The target is a phage-associated protein from Alphaproteobacteria.

Target sequence: MTRAIDVAKILHLNGGELIGKTRLQKSFYFLEKFGLGFGFDFQYHHYGPYSEELATAIQDAIALGLVKQEKRVGSQAQPYSAFKLMTDVKDEPNDAARSKVLKMLAGHDAITLELAATADFLEVAGYDDPWAETVVRKASKASAERILKAKALLSDLAA

Starting nanobody: QVQLVESGGGLAQAGGSLRLSCAASGRTYSTVIMAWFRQPPGKEREFVAAGVSLLGTTYYADSVKGRFTISRDNAKNTVYLQMNSLKPEDTAVYYCAAAHRNVSSNPDKYNYWGQGTQVTVSS

Here is the predicted structure of the unmutated complex.
């Protein structure tokens, strides 16, 4: 219940909806970076930093009726998930700060969030060149333009 | 990965002021916490102040609240410690520190350290 409520909180602060599992995972990742998270543990997976606890929490939130998952189709016939808030959420002291982080992330697409989170995780893990490693691990996604956007995001978050 | 260089230390009279600077270079985006610690003569390193990037939240040790102010110039990647109403007890080597994550008074939680700058406050 508590973990499912944490997911509903972030959907609320994100305007009642959140598009895609990648954005869900990376939003919580960056909240943990600022000490604004809920204690989800992140490990490296092929998607970059990923929390199994968070994946379970979203499924629990859906099972409890706090969140609804909808399958949608994008402009290029690409399927994606939308998570919609279905419950009331109480205000908490840290929510203004959480909203600030989420608004920053909302200006960037999910691939940019994934690349930024990957590079940040590798830096924290002690890799000598986190960006070179990110490019190797994410080759199909890591165009020069996207890497520049991911670097800009990390710089803006550190400002 | 991140290098920190302090400056601005020196000699001050009790009641005076000094401003310390900490210039950060390298992959500075990786650290969201910038802090000041100090090590008085013959004592252990102790927490002074910290600031959180983006959010602007600041934290102070009780012994310096109201006298010291931490601030940041993002364009210069520089953090400042404005020290007012200095006391002889403020005499210490002052260290800049940076962390990837949460603020802590425990020095072991910080990932990067400067070399320190001496502050001496005479009676």
């Amino acid at each position: 219940m508590t973990r499912a409520i944490d997911v509903a909180k972030i959907l609320h602060l994100n305007g009642g909806e959140l598009i895609g599992k990648t954005r869900l995972q990376k939003s919580f990742y960056f909240l943990e970076k600022f000490g604004l998270g809920f204690g989800f543990d992140f490990q490296y997976h092929h998607y970059g930093p990923y929390s199994e606890e968070l994946a379970t929490a979203i499924q629990d939130a859906i099972a409890l009726g706090l969140v609804k998952q909808e399958k949608r189709v994008g402009s290029q016939a690409q399927p994606y998930s939308a998570f919609k808030l279905m419950t009331d959420v109480k205000d908490e002291p840290n929510d203004a700060a959480r909203s600030k982080v989420l608004k920053m992330l909302a200006g960037h697409d999910a691939i940019t969030l994934e690349l930024a989170a990957t590079a940040d995780f590798l830096e924290v893990a002690g890799y000598d060149d986190p960006w070179a490693e990110t490019v190797v691990r994410k080759a199909s996604k890591a165009s020069a333009e996207r890497i520049l956007k991911a670097k800009a995001l990390l710089s803006d978050l550190a400002a | 990965q991140v290098q920190l260089v302090e400056s601005g230390g020196g000699l001050a009279q009790a009641g005076g002021s000094l401003r310390l600077s900490c210039a950060a270079s390298g992959r500075t985006y990786s650290t969201v916490i910038m802090a000041w610690f100090r090590q008085p003569p013959g004592k252990e390193r102790e927490f002074v102040a910290a600031g959180v990037s983006l959010l602007g939240t600041t934290y102070y040790a009780d012994s310096v609240k109201g006298r010291f102010t931490i601030s940041r110039d993002n364009a210069k990647n520089t953090v400042y410690l404005q020290m007012n109403s200095l006391k002889p007890e403020d005499t210490a080597v002052y260290y800049c520190a940076a962390a990837h994550r949460n603020v802590s008074s425990n020095p072991d939680k910080y990932n990067y350290w400067g070399q320190g700058t001496q502050v001496t406050v005479s009676s």

Every structure and every verdict below comes from a model's prediction, not from an experiment. Residues are numbered sequentially along each chain.

## p.Leu54Phe + p.Asp108Glu

If p.Leu54Phe + p.Asp108Glu went into the binder, would the complex with the target be more or less stable? In the starting design, the first incumbent, Leu54 in CDR2 rests against target Phe34, Lys100 and Leu157, and its backbone hydrogen-bonds to Lys100 and Ala159. Asp108 in CDR3 has no steady target contact.

More stable, the model predicts, and this variant becomes the incumbent. Phe54 keeps all those contacts and adds target Val101 and Met104, while Glu108 still touches nothing. The larger aromatic ring probably covers more of this largely nonpolar patch, though the two replacements are not tested apart.

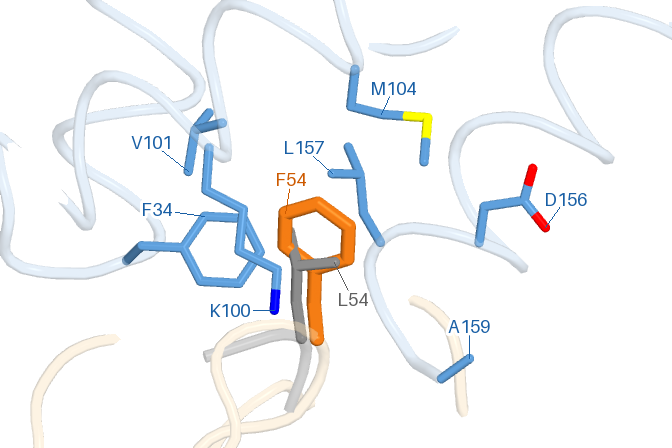
Close-up of p.Leu54Phe with target Phe34, Lys100, Val101, Met104 and Leu157; the old side chain is gray, the new one orange and the target's residues blue. Each close-up shows one of several predicted models, with close polar atoms joined by dashes; some don't hold up in repeat predictions, and the text doesn't count them.

## p.Thr28Val + p.Ser53His + p.Tyr112Arg

Is p.Thr28Val + p.Ser53His + p.Tyr112Arg favourable or unfavourable for binding? Thr28 in CDR1 only grazes target Ala158. Ser53 in CDR2 sits against Ala158 and hydrogen-bonds to its backbone. Tyr112 in CDR3 brushes target Glu123.

Unfavourable, by prediction, so the incumbent stays. His53 still touches Ala158 but loses the hydrogen bond, Arg112 has no steady contact, and Val28 grazes as before. Binder Tyr29 also loses its bond to Glu123. Fewer polar contacts may explain the decline, but no single replacement can be blamed.

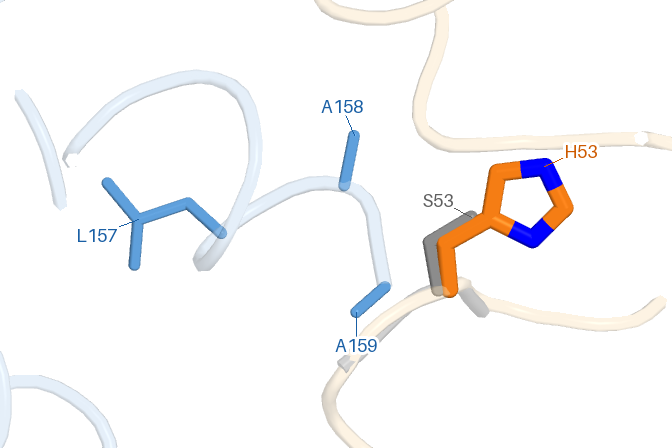
Close-up of p.Ser53His near target Leu157, Ala158 and Ala159.

## p.Ser30Arg + p.Arg101Glu

We need a binder at least as good as the incumbent. Does the p.Ser30Arg + p.Arg101Glu variant clear that bar? Ser30 in CDR1 rests against target Glu123, and its backbone hydrogen-bonds to Lys33. Arg101 in CDR3 forms a salt bridge with target Glu32.

No, it is predicted to fall far short, and the incumbent stays. The model cannot place this variant reliably, so its new contacts can't be read. Glu101 would bring negative charge towards Glu32, a plausible source of repulsion, but Arg30 may contribute too.

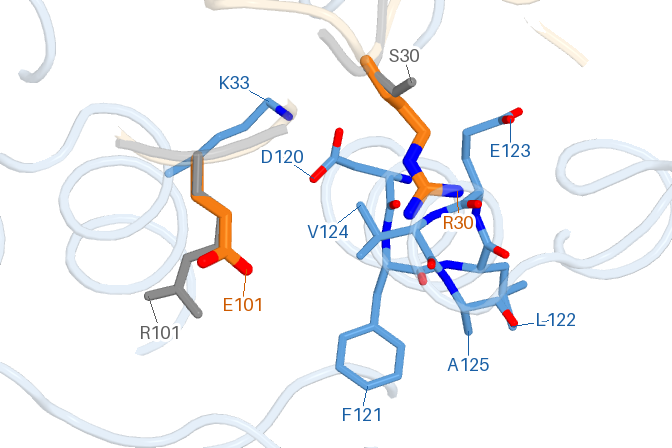
Close-up of p.Arg101Glu and p.Ser30Arg, with the variant laid onto the earlier design's pose, near target Lys33, Asp120 and Glu123.

## p.Tyr29Trp + p.Ser53Tyr

How does binding shift, if at all, with the p.Tyr29Trp + p.Ser53Tyr variant? Tyr29 in CDR1 hydrogen-bonds to target Glu123 and Trp131 and rests against Glu123 and Leu154. Ser53 still holds Ala158 by contact and hydrogen bond.

It shifts downward, according to the prediction, and the incumbent stays. Trp29 lies against Ala119, Asp120, Glu123 and Leu154 without either hydrogen bond; Tyr53 touches Ala158 but no longer bonds to it. Binder Val52 and Leu55 also give up contacts, although Tyr112 gains a bond to Glu123. The added bulk may be what disturbs the fit.

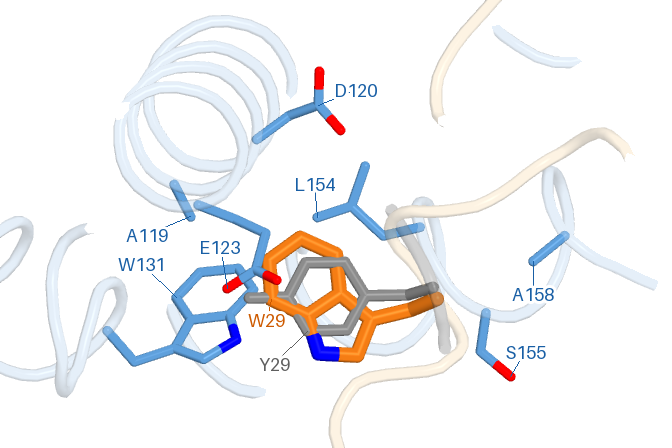
Close-up of p.Tyr29Trp near target Ala119, Asp120, Glu123, Trp131 and Leu154.

## p.Thr28Glu + p.Leu55Lys + p.Arg101His

Is binding to the target diminished in the p.Thr28Glu + p.Leu55Lys + p.Arg101His variant? Thr28 grazes Ala158, Leu55 in CDR2 rests against target Phe34, Ala97 and Lys100, and Arg101 pairs with Glu32.

Yes, greatly diminished in the model's view; the incumbent stays. Again there is no trustworthy pose to read. Lys55 would put a positive charge near Lys100 in place of a nonpolar side chain, which may well hurt, but the three replacements arrive together.

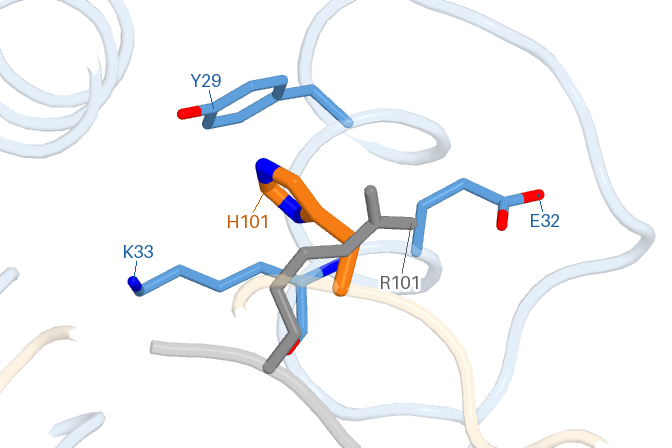
Close-up of p.Arg101His near target Tyr29, Glu32 and Lys33.

## p.Tyr29Trp + p.Val32Ala

How would you describe the impact of p.Tyr29Trp + p.Val32Ala on binding? Tyr29 makes the hydrogen bonds to Glu123 and Trp131 already described. Val32 in CDR1 rests against target Lys33 and Phe34.

Strongly negative, most likely, and the incumbent stays. The predicted placement is too uncertain to show what replaces the old contacts. Ala32 is smaller than valine and offers less surface to Phe34, which may matter, but Trp29 is an equally open suspect.

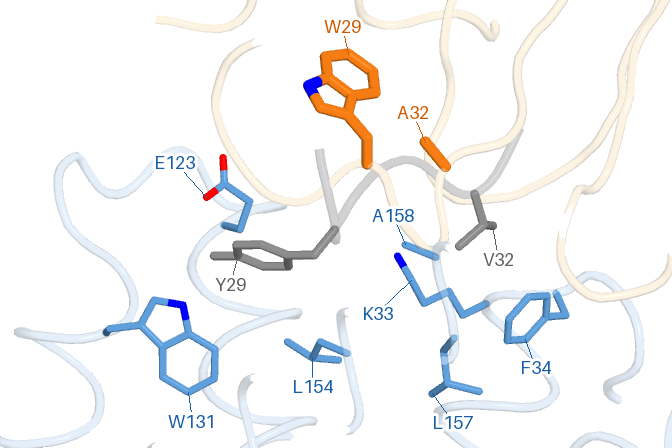
Close-up of p.Tyr29Trp and p.Val32Ala, with the variant laid onto the earlier design's pose, near target Lys33, Phe34, Glu123, Trp131 and Leu154.

## p.Val32Thr + p.Phe54Leu

Would p.Val32Thr + p.Phe54Leu make the complex more or less stable? Val32 covers Lys33 and Phe34; Phe54 covers Phe34, Lys100, Val101, Met104 and Leu157.

Much less stable, the model expects, so the incumbent stays. Thr32 keeps both neighbours, but Leu54 loses Val101 and Met104. Nearby, Tyr29 loses its bond to Glu123, Val52 leaves Phe34 and Leu55 leaves Lys100. The smaller side chain at 54 probably contributes, though the pairing hides its share.

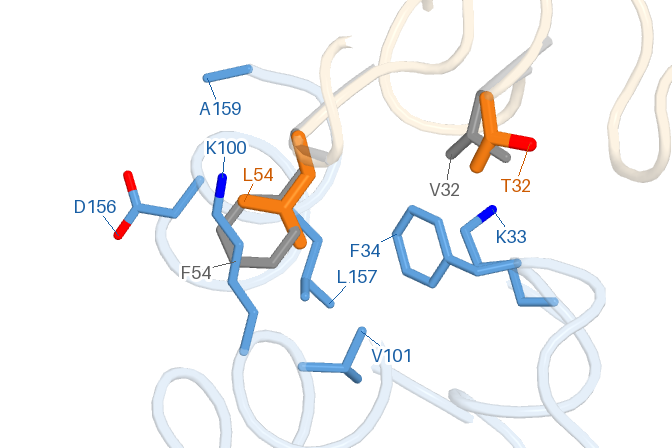
Close-up of p.Phe54Leu and p.Val32Thr near target Lys33, Phe34, Lys100, Val101 and Leu157.

## p.Asn106Gly

Is p.Asn106Gly, made alone, favourable or unfavourable for binding? Asn106 lies in CDR3 and has no steady contact with the target.

Favourable, by prediction, and this variant becomes the incumbent. Gly106 touches nothing either. The change appears at binder Asn102, which now rests against target Phe34, hydrogen-bonds to that residue's backbone and forms a backbone-to-backbone bond with Lys33, while dropping a bond to Gly35. Glycine's flexibility may let the loop settle differently.

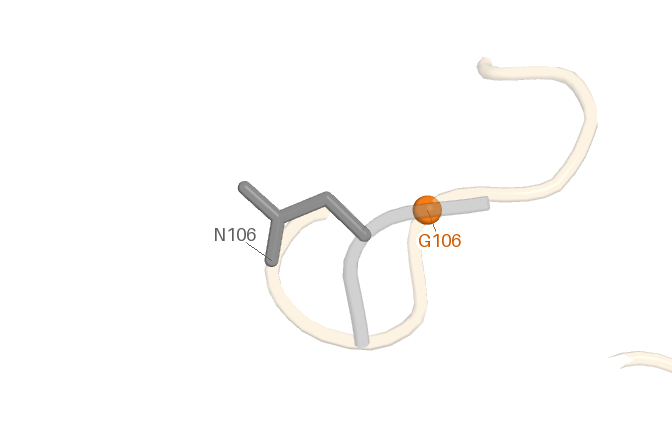
Close-up of p.Asn106Gly, with no target residue close enough to be drawn.

## p.Tyr29Phe

Does the p.Tyr29Phe variant, a single replacement, at least match the incumbent? Tyr29 hydrogen-bonds to Glu123 and Trp131 and rests against Trp131 and Leu154.

No, it is predicted to fall far short, and the incumbent stays. Phe29 has no hydroxyl to make those bonds, yet it touches more residues: Ala119, Asp120, Glu123, Pro130, Trp131 and Leu154. Elsewhere, Ser30 loses its backbone bond to Lys33, and Val52 and Leu55 each lose a contact. These changes don't fully explain so large a drop.

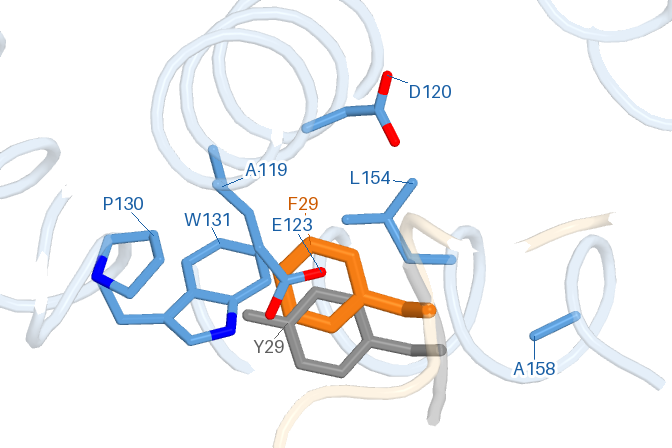
Close-up of p.Tyr29Phe near target Ala119, Asp120, Glu123, Pro130, Trp131 and Leu154.

## p.Tyr29Phe + p.Met34Val + p.Asn102Tyr

Which way, if any, does binding shift with p.Tyr29Phe + p.Met34Val + p.Asn102Tyr? Tyr29 has the contacts just given, Met34 in CDR1 has none, and Asn102 holds Lys33 and Phe34 through hydrogen bonds and contact.

Sharply downward, the model predicts; the incumbent stays. Phe29 now has no steady contact and Val34 still has none. Tyr102 lies against Phe34 and Gly35 but makes neither of the old hydrogen bonds. Tyrosine may be too bulky for asparagine's place, though the result belongs to all three replacements.

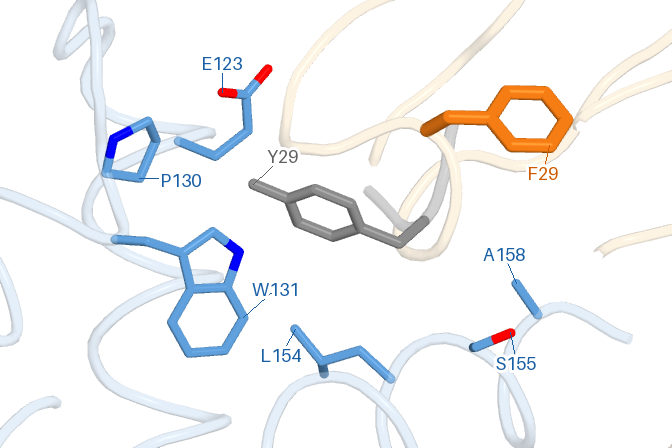
Close-up of p.Tyr29Phe near target Glu123, Pro130, Trp131 and Leu154.

## p.Tyr29Phe + p.Thr31Ile + p.Asn102Val

Is binding diminished in the p.Tyr29Phe + p.Thr31Ile + p.Asn102Val variant? Tyr29 and Asn102 start from the same contacts as before, and Thr31 in CDR1 merely grazes Ala158.

No; it is predicted to be enhanced, and this variant becomes the incumbent. Phe29 rests against Glu123, Pro130, Trp131 and Leu154. Val102 keeps Phe34 and the backbone bond to Lys33, and Ile31 still only grazes. Arg27 gains a bond to Tyr127's backbone, and Ser30 one to Asp120. Nonpolar side chains probably suit Trp131 and Phe34, but Phe29 alone did poorly, so the combination matters.

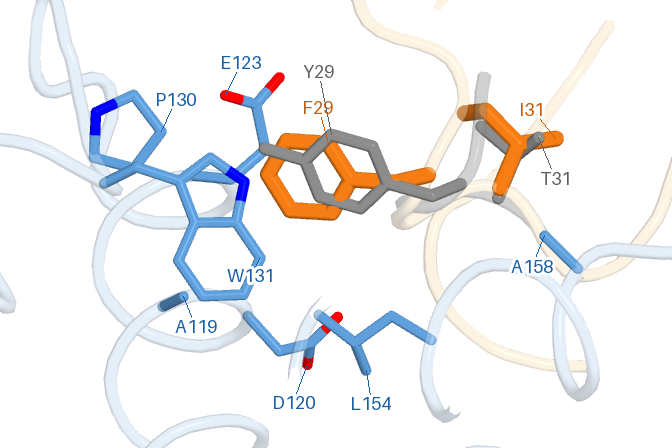
Close-up of p.Tyr29Phe and p.Thr31Ile near target Glu123, Pro130, Trp131, Leu154 and Ala158.

## p.Arg101Val + p.Ser104Glu + p.Gly106Asp

What is the impact of p.Arg101Val + p.Ser104Glu + p.Gly106Asp on binding? Arg101 now only brushes Glu32 and Lys33; Ser104, also in CDR3, and Gly106 have no steady contact.

Negligible, most likely: the variant is predicted to be about equal, and the incumbent stays. Val101 rests against Lys33, while Glu104 and Asp106 touch nothing. With so little contact at stake, there is probably little to lose.

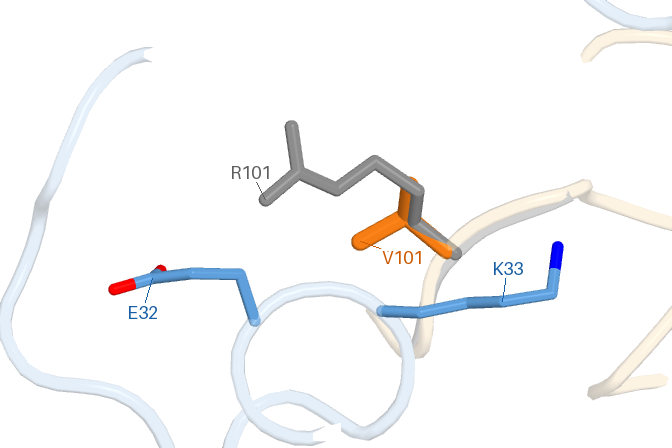
Close-up of p.Arg101Val near target Glu32 and Lys33.

## p.Val102Gln

Would p.Val102Gln alone leave the complex more or less stable? Val102 rests against Phe34 and shares a backbone-to-backbone hydrogen bond with Lys33.

Less stable, by prediction, so the incumbent stays. Gln102 keeps both contacts, and Ser53 merely moves its bond from Ala158's backbone to Leu157's. The likeliest reason is polarity: glutamine is a poorer partner than valine for the aromatic Phe34.

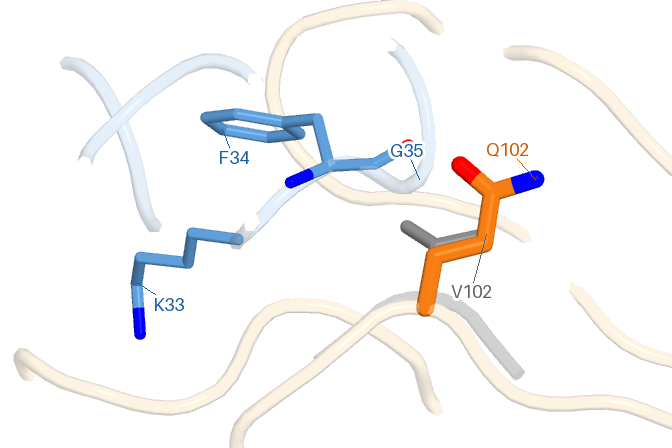
Close-up of p.Val102Gln near target Lys33, Phe34 and Gly35.

## p.Arg27Phe + p.Ser30Arg + p.Tyr112Phe

Is p.Arg27Phe + p.Ser30Arg + p.Tyr112Phe favourable or unfavourable? Arg27 in CDR1 forms a salt bridge with Glu123, touches Pro130 and bonds to the backbone of Tyr127 and Asp128. Ser30 bonds to Lys33 and Asp120 and touches Glu123, which Tyr112 grazes.

Strongly unfavourable, the model predicts; the incumbent stays. Phe27 barely reaches Glu123, Arg30 loses the bond to Asp120, and Phe112 has no steady contact. Losing arginine's positive charge opposite Glu123 is a likely cause, though not an isolated one.

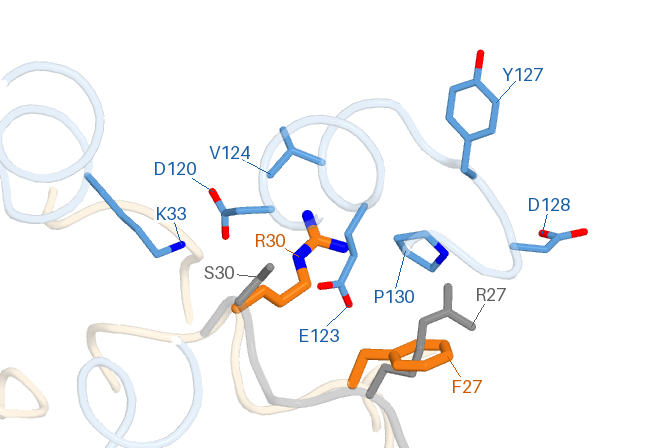
Close-up of p.Ser30Arg and p.Arg27Phe near target Lys33, Asp120, Glu123, Tyr127, Asp128 and Pro130.

## p.Phe54Leu + p.Val102Asn

Does the p.Phe54Leu + p.Val102Asn variant at least equal the incumbent? Phe54 rests against Phe34, Lys100, Val101, Met104 and Leu157; Val102 holds Phe34 and Lys33.

No, it is predicted to fall short, and the incumbent stays. Leu54 loses its packing against Lys100 and Met104, though its backbone now bonds to Lys100 and Ala159. Asn102 adds a bond to Phe34's backbone. The extra hydrogen bonds probably don't repay the lost nonpolar surface.

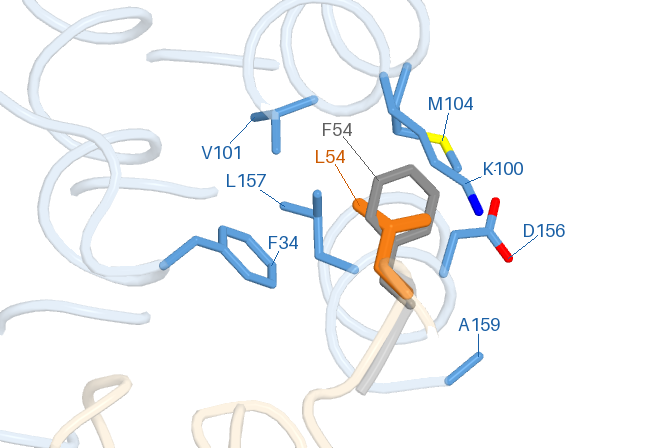
Close-up of p.Phe54Leu near target Phe34, Lys100, Val101, Met104 and Leu157.

## p.Ile33Val + p.Val102Tyr + p.Gly106Ser

How does binding respond to p.Ile33Val + p.Val102Tyr + p.Gly106Ser? Ile33 in CDR1 and Gly106 have no steady contact; Val102 holds Phe34 and Lys33.

It shifts downward, in the model's estimate, and the incumbent stays. Tyr102 rests against Gly35 instead, losing both former partners, and His100 loses its backbone bond to Lys33. Val33 and Ser106 touch nothing. Tyrosine's size is the likeliest problem.

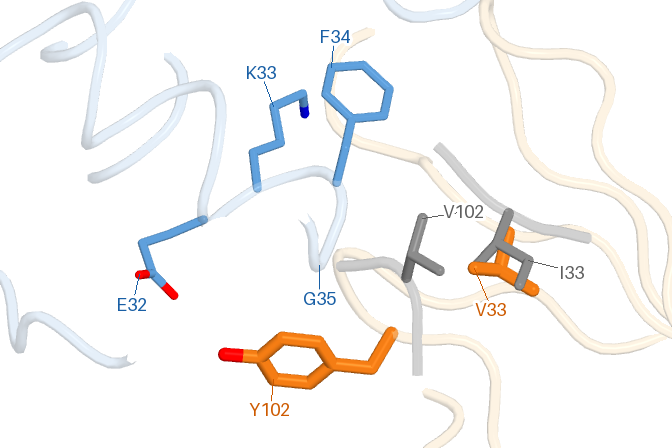
Close-up of p.Val102Tyr and p.Ile33Val near target Glu32, Lys33, Phe34 and Gly35.

## p.Ser53Thr + p.His100Glu + p.Arg101Asn

Is binding diminished in the p.Ser53Thr + p.His100Glu + p.Arg101Asn variant? Ser53 touches Ala158 and bonds to its backbone. His100 in CDR3 rests against target Val124 and bonds to Lys33 through its backbone. Arg101 brushes Glu32 and Lys33.

Yes, greatly diminished by prediction; the incumbent stays. With no dependable pose, the contacts cannot say why. Glu100 would set a charge beside nonpolar Val124, which is one possibility among three replacements.

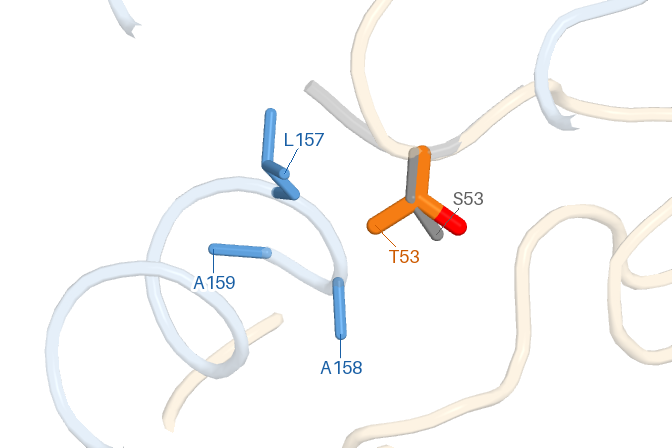
Close-up of p.Ser53Thr, with the variant laid onto the earlier design's pose, near target Leu157, Ala158 and Ala159.

## The best design

The best design overall is the p.Tyr29Phe + p.Thr31Ile + p.Asn102Val variant, which also carries Phe54, Gly106 and Glu108. It is predicted to bind far better than the start.

Final nanobody: QVQLVESGGGLAQAGGSLRLSCAASGRTFSIVIMAWFRQPPGKEREFVAAGVSFLGTTYYADSVKGRFTISRDNAKNTVYLQMNSLKPEDTAVYYCAAAHRVVSSGPEKYNYWGQGTQVTVSS

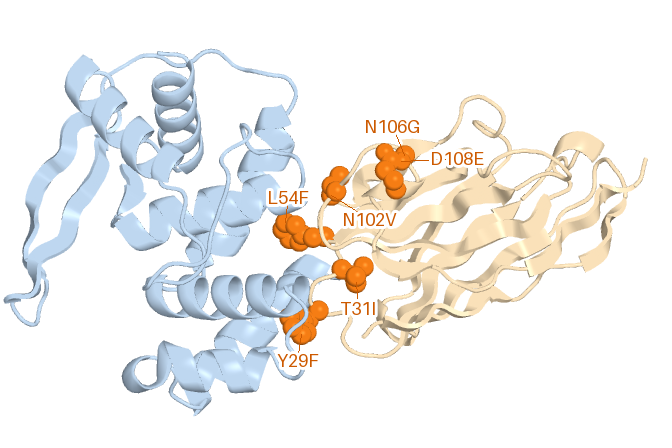
The whole final complex, with the target pale blue, the binder pale orange and the side chains that differ from the start shown as orange spheres.

## What this target wants from a binder

The predictions favor a large aromatic side chain at 54, over Phe34, Val101, Met104 and Leu157; both returns to leucine accompany declines. At 102 they favor compact, nonpolar valine against Phe34. Glutamine alone is worse there, and tyrosine does poorly in both its combinations.

Phenylalanine at 29 suits Pro130, Trp131 and Leu154 only in the right company: it fails alone but succeeds beside Ile31 and Val102. Tryptophan there appears only in losing combinations.

Around these, the predictions favor keeping Arg27 opposite Glu123, small Ser30 and Ser53, and nonpolar Val32 and Leu55. Replacements at these positions accompany declines, always alongside other changes, so the evidence is suggestive. Position 101 tolerates valine, but glutamate, histidine and asparagine there all occur in variants that fare far worse.

Finally, a residue without target contact can still matter: Gly106 helps on its own, perhaps by reshaping its loop.